# A nanobody interface on the SH3 domain of an Rv0428c-like protein

## The target surface

The surface covered by this nanobody combines the target's N-terminal tail, a proline-bearing loop, and neighbouring stretches of strand and helix. It belongs to a bacterial histone acetyltransferase Rv0428c-like SH3 domain-containing protein.

Target sequence: MPPRQNAVAPGDVGKRVSFQYELPNGYVGEAVGILEAWDEPANTYLVRNRDGELVRVPALGVRYGKVIGR

Starting nanobody: QVQLVESGGGSVQAGGSLRLSCAASGVTLSNYGMGWFRQAPGKQREFVAAIFWSTGSTYYADSVKGRFTITRDNAKNTMYLQMDSLKPEDTAVYYCNARDFDYGSGDKTYWGQGTQVTVSS

The predicted pose of the binder on its target:
Amino acid sequence: MPPRQNAVAPGDVGKRVSFQYELPNGYVGEAVGILEAWDEPANTYLVRNRDGELVRVPALGVRYGKVIGR
Amino acid sequence: QVQLVESGGGSVQAGGSLRLSCAASGVTLSNYGMGWFRQAPGKQREFVAAIFWSTGSTYYADSVKGRFTITRDNAKNTMYLQMDSLKPEDTAVYYCNARDFDYGSGDKTYWGQGTQVTVSS
Repeated sequence: MPPRQNAVAPGDVGKRVSFQYELPNGYVGEAVGILEAWDEPANTYLVRNRDGELVRVPALGVRYGKVIGR
Repeated sequence: QVQLVESGGGSVQAGGSLRLSCAASGVTLSNYGMGWFRQAPGKQREFVAAIFWSTGSTYYADSVKGRFTITRDNAKNTMYLQMDSLKPEDTAVYYCNARDFDYGSGDKTYWGQGTQVTVSS
């Protein structure tokens, strides 16, 4: 099994990020946009995408995450 | 050996309530997502509700939002599904599920035996 590859830290709030992630219901998704916040109690990234939607990405579900261009 | 044992199924009239339990043994759940799926005769198994064990973050199918509540008790290694305002379309076999999220595959996925829920009009 390849390890999960998450290079995004909570301190990267304000930066543009890209996530591939999965949820316990079997959903597999992507989130690309500005890391708007880190929800520490929920261990979750809050990503504002191009359409203005706020996508909740649980850190445990991240398959791949990186900081991309500003 | 991982085992998941469901209980709490039964028959109820529409508008009623049931509470399902799923007790897990032989596993430490810290990196697991646990959940409930259901399957009615002739239909594909469908997602109902899930919880990331360590954080308590919950996820619901649209068809059950506002009526069902998933919770967990860490000390008992047990997950619950409180089902309120039940409808005939909720009739199905309900399966407990546990999935290891440490490596992101599906290789460490466990299922219970299922418990029947029947809702009559």

Numbering is sequential along each chain and follows no antibody scheme. Nothing here is measured in a laboratory: structures and effects alike are a model's predictions.

At the start, the binder's CDR2 residues A50, F52 and Y59 gather around target P24, while framework F47 meets target N25. In CDR3, R99 forms a salt bridge with target E22, and F101 lies against target E22, L23, P24 and G61. Each mutant is made from, and compared with, the best design so far, called the parent.

## The tail and the P24 loop

From what the model says, Y103R likely has no effect on binding. The tyrosine rests against target M1, whereas the arginine lies against target R4. One tail contact apparently substitutes for another, and the parent is retained.

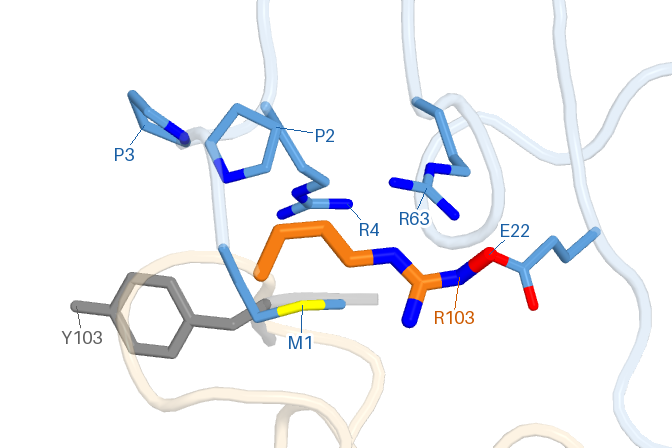
Y103R, with the old side chain in gray, the new in orange, and target residues including M1 and R4 in blue. These views use one predicted model apiece and draw its polar contacts as dashes; the discussion ignores those that don't recur across predictions.

With G33A, R99K and D107P, predicted binding comes out stronger than for the parent. The methyl group of A33 turns a marginal contact with target P24 into proper packing. K99 keeps the salt bridge to target E22 without arginine's close approach to the positive target R63. Position 107 loses a faint contact with target M1, and Y103 gains a hydrogen bond to target E22. The contributions cannot be separated, and all three changes carry forward.

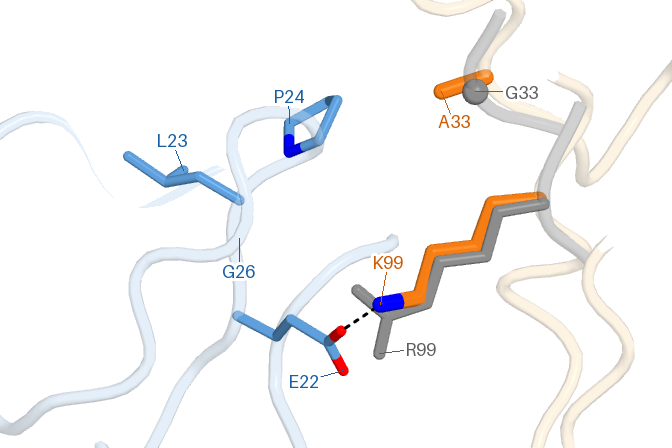
R99K and G33A beside target E22, L23, P24 and G26.

Binding after F52W and T55S is predicted to be stronger. W52 meets the same target residues as phenylalanine, P24, P58 and L60, perhaps covering them more fully, and S55 stays against target A42. The F101 backbone gains a hydrogen bond to target R4, while A50 leaves target P24 and Y103 leaves target R4. Both changes are kept.

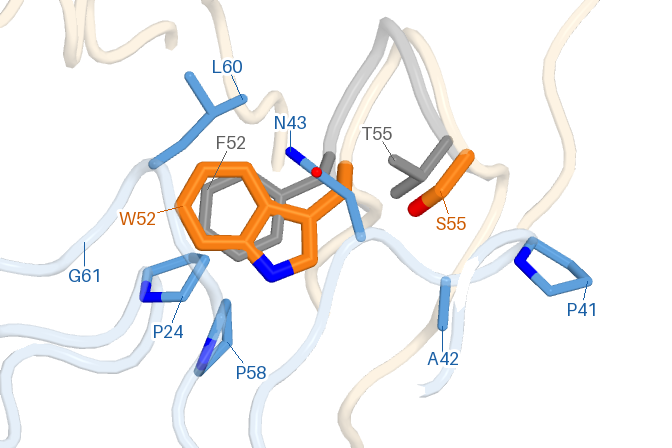
F52W and T55S with target P24, A42, P58 and L60.

The model suggests that S105I leaves this parent's binding about the same. Serine only grazes target M1 and P2, whereas isoleucine settles against M1. Target R4 also gains a salt bridge from binder D102 and a backbone hydrogen bond with G104. These additions bring no evident benefit, and the change is not adopted.

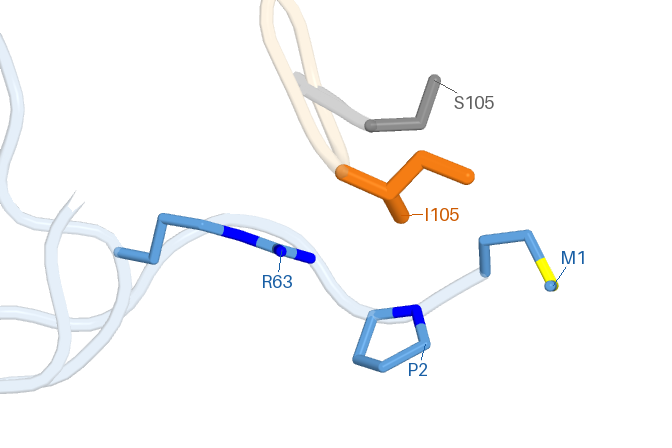
S105I near target M1, P2 and R63.

With A33R, computed binding comes out far weaker than for the parent. The model cannot place the mutant reliably, so its contacts are unknown. Alanine sits directly against target P24, where a long, charged side chain probably has no room. A33 stays.

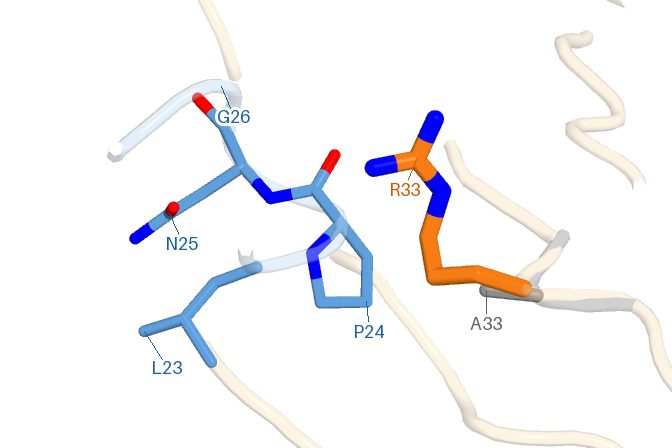
A33R laid onto the parent's pose, with target L23, P24, N25 and G26.

## The CDR2 face and the region around E22

Binding after S55T and G106P is modelled as stronger. The restored threonine still meets target A42, and P106 brushes target E22, where glycine has no stable contact. Binder N31 now touches target L60, the G104 backbone hydrogen-bonds to target R4, and S105 hydrogen-bonds to target E22. Proline may hold CDR3 in a suitable shape, although neither change is tested alone. Both enter the parent.

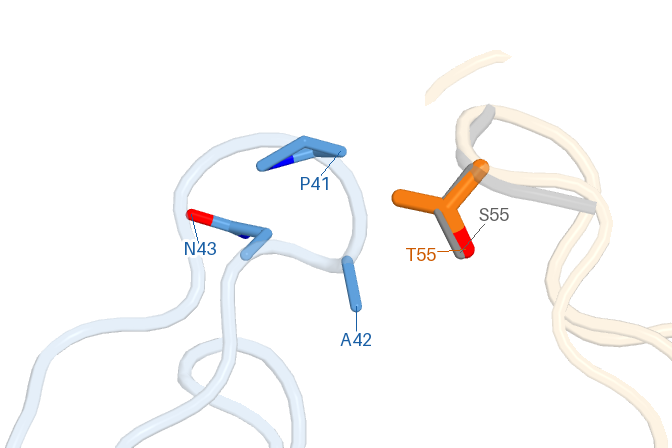
S55T beside target P41, A42 and N43.

From what the model says, W52F likely diminishes binding. Phenylalanine still reaches target P24, P58 and L60, and binder A50 and K99 even gain contact with P24. Because this reversal is made alone, it supports a contribution from tryptophan itself, plausibly through its broader ring surface. W52 is retained.

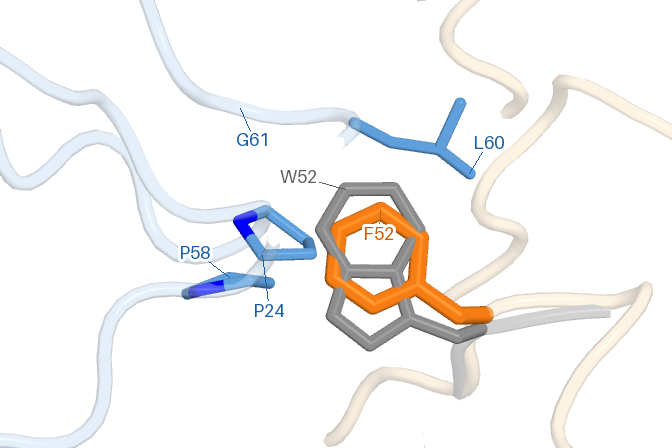
W52F with target P24, P58, L60 and G61.

With Y103S and P107D, predicted binding comes out weaker than for the parent. Position 103 exchanges contact with target M1 for a backbone hydrogen bond with target R4. D107 forms a salt bridge with R4 but brings negative charge near target E22, both residues that proline only skims. Despite other gains, including a salt bridge from K99 to E22, F101 loses its hydrogen bond to R4 and its contact with target P24, and N31 leaves target L60. The losses seem to dominate, and neither change is kept.

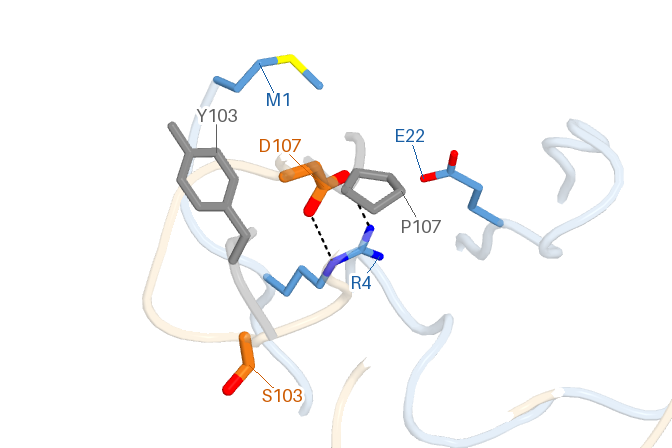
P107D and Y103S near target M1, R4 and E22.

Binding after Y59S and F101K is expected to be far weaker. In the parent, Y59 covers target L23 and P24, and F101 contacts target E22, P24, L60 and G61. The mutant has no dependable bound structure. Removing two aromatic rings from a largely nonpolar patch is a plausible cause, and both changes are discarded.

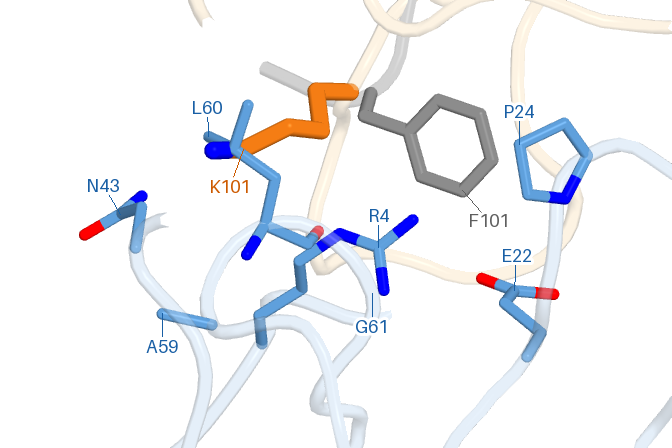
F101K laid onto the parent's pose, with target E22, P24, L60 and G61.

According to the model, W52V, Y59V and F101Y together likely diminish binding greatly. Again no trustworthy placement emerges. Valine is hydrophobic but probably too short to replace either ring around target P24, and tyrosine adds a hydroxyl that may be hard to accommodate. No single change can be blamed, and the parent stands.

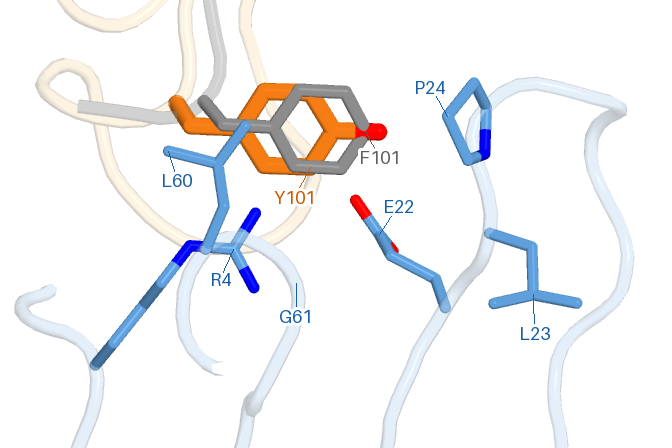
F101Y with target R4, E22, P24, L60 and G61.

With S57W and Y59I, modelled binding comes out weaker than for the parent. S57 scarcely reaches target A42, whereas W57 lies against target R56. I59 preserves the contacts with target L23 and P24; A50 and K99 also meet P24, while N31 loses target L60. These contacts do not clearly explain the decline, and both changes are dropped.

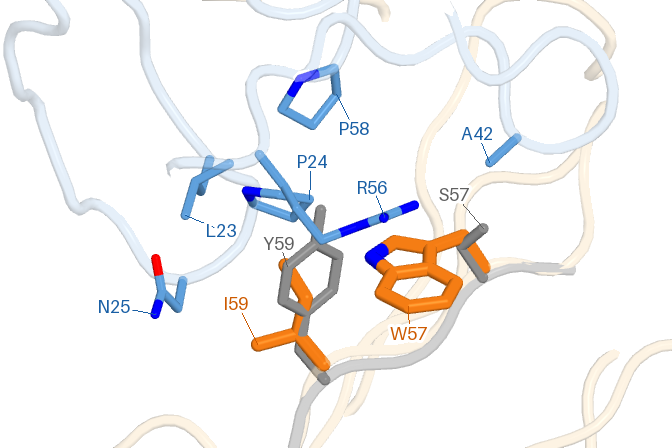
Y59I and S57W with target L23, P24, A42 and R56.

## CDR3 between the tail and R63

Binding after T55E and S105R is predicted to be far weaker. E55 keeps the contact with target A42. In the parent, S105 hydrogen-bonds to target E22 and R63, pairs its backbone with target P2 and touches target R4. R105 gives up these interactions and lies against R63, charge beside like charge, while G104 loses its hydrogen bond to R4. Repulsion and lost bonds offer an explanation, though E55 may contribute. Neither change is retained.

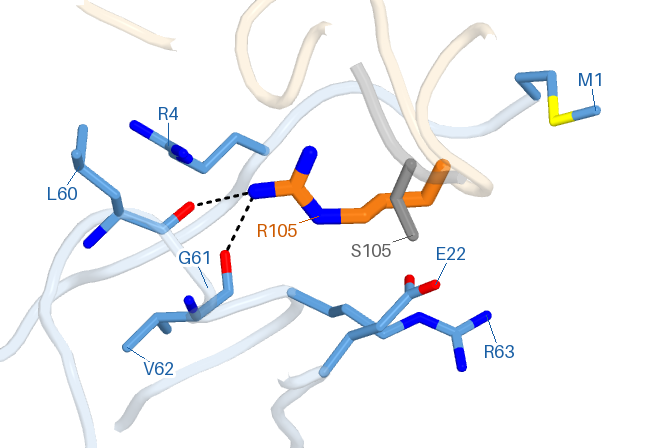
S105R near target R4, E22 and R63.

From what the model says, S105I likely enhances binding in the present parent. Isoleucine forfeits serine's hydrogen bonds to target E22 and R63 but keeps the backbone bond with target P2, and it nestles among target P3, R4, R63 and Y64. W52 gains target G61 and P107 gains target E22, while F101 leaves target P24. The same change is neutral before S55T and G106P, which suggests that the neighbouring proline helps present position 105 to this site. I105 carries forward.

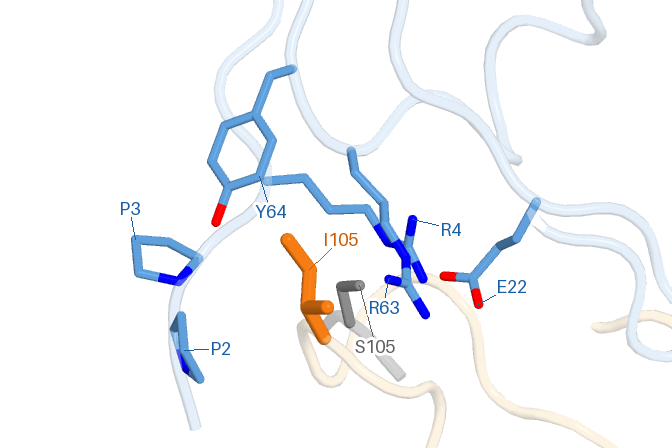
S105I with target P2, P3, R4, R63 and Y64.

With Y59W and G104W, computed binding comes out far weaker than for the parent. W59 keeps target L23 but exchanges target P24 for P58. W104 lies along target M1, P2 and P3, without glycine's backbone hydrogen bond to target R4. F101 also loses its bond to R4, while Y103 gains one and leaves M1. The added bulk may displace the tail or disturb the fit around P24, and the parent is unchanged.

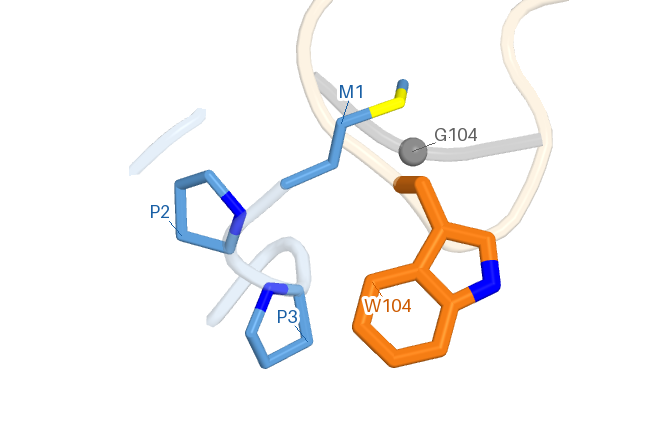
G104W beside target M1, P2 and P3.

Binding after D102G is expected to be stronger. Neither residue holds a lasting contact with the target, and the only difference elsewhere is that W52 leaves target G61, so the contacts do not explain the gain. Glycine might relieve strain in the loop. The change is kept.

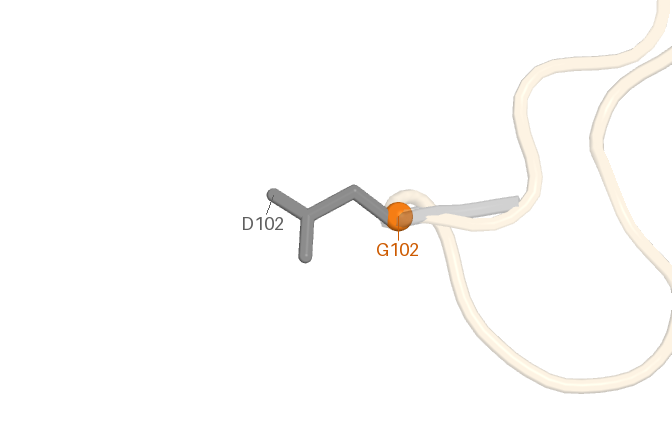
D102G, with no target residue close enough to be drawn.

The model indicates that S57W, F101W and I105Q likely diminish binding sharply. No reliable complex is obtained. In the parent, S57 is peripheral, but F101 sits against target E22, L60 and G61, and I105 lies between the tail and target R63 and Y64. A larger ring and a polar amide could each disturb those fits. None of the three is adopted.

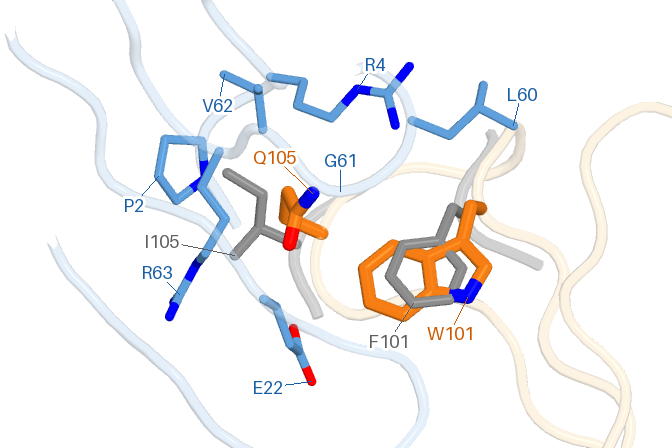
F101W and I105Q with target R4, E22, L60, G61 and R63.

With I105S and P107D, predicted binding comes out far weaker than for the parent. S105 retains none of isoleucine's contacts. D107 forms salt bridges with target R4 and R63 but replaces proline's packing against target E22 with a like-charge approach. Although K99 regains its salt bridge to E22 and F101 regains target P24, Y103 and G104 release the tail. New ion pairs apparently cannot offset these losses, and both changes are rejected.

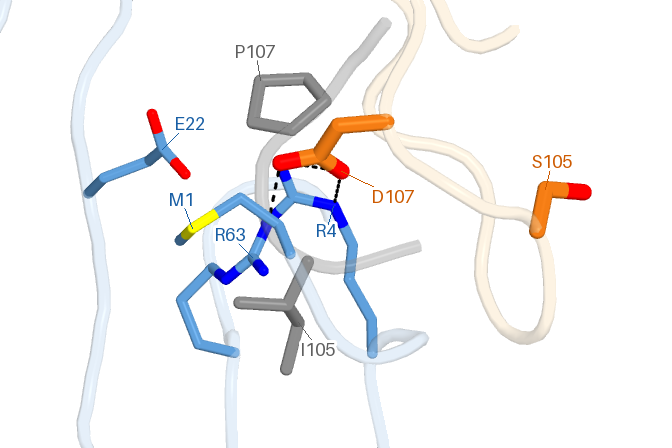
I105S and P107D, with the parent laid onto the mutant's pose, near target M1, R4, E22 and R63.

Binding after F101H and I105F is modelled as far weaker. H101 keeps the backbone bond to target R4 and adds a hydrogen bond to the backbone of target L60, but no longer rests on target E22 or G61. F105 touches only target R63, and G104 loses its bond to R4. Histidine may be too polar for its site, or phenylalanine the wrong shape for its own. The parent is retained.

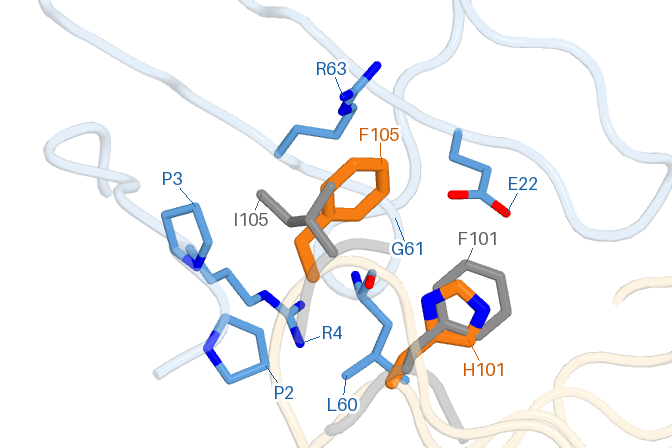
I105F and F101H with target P2, R4, E22, L60 and R63.

## The interface as a whole

The best design overall is the one obtained with D102G. It carries G33A, F52W, R99K, D102G, S105I, G106P and D107P, has a confidently modelled interface, and is predicted to bind far more strongly than the starting nanobody.

Final nanobody: QVQLVESGGGSVQAGGSLRLSCAASGVTLSNYAMGWFRQAPGKQREFVAAIWWSTGSTYYADSVKGRFTITRDNAKNTMYLQMDSLKPEDTAVYYCNAKDFGYGIPPKTYWGQGTQVTVSS

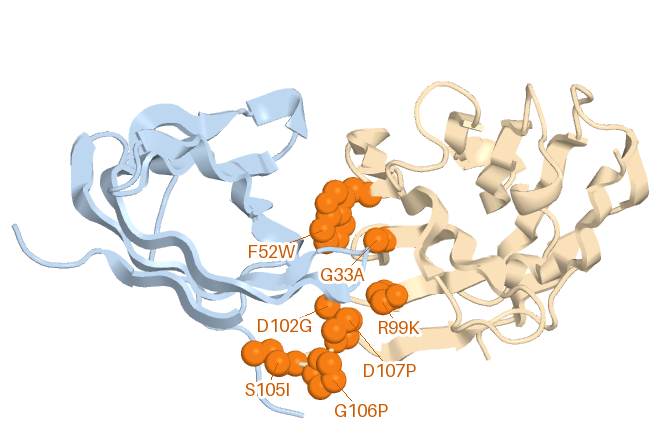
The final complex, with the target in pale blue, the binder in pale orange, and side chains that differ from the start as orange spheres.

The predictions favor close, largely aromatic packing around target P24 and L60. On the binder, this means a small alanine at 33, tryptophan at 52, tyrosine at 59 and phenylalanine at 101, with F47 and T55 meeting target N25 and A42 at the edges. Single changes support the choices at 33 and 52. Every replacement at 59 or 101 accompanies weaker predicted binding, although always alongside other changes.

Along the target's tail, the predictions favor backbone hydrogen bonds from binder F101 and G104 to target R4, and from I105 to target P2. Isoleucine suits the site beside target R63 and Y64 in a loop bearing prolines at 106 and 107, and glycine is preferred to aspartate at 102. The predictions argue against arginine at 33 and, less directly, against bulk at 104, positive charge at 105 and aspartate at 107, even where that aspartate makes salt bridges.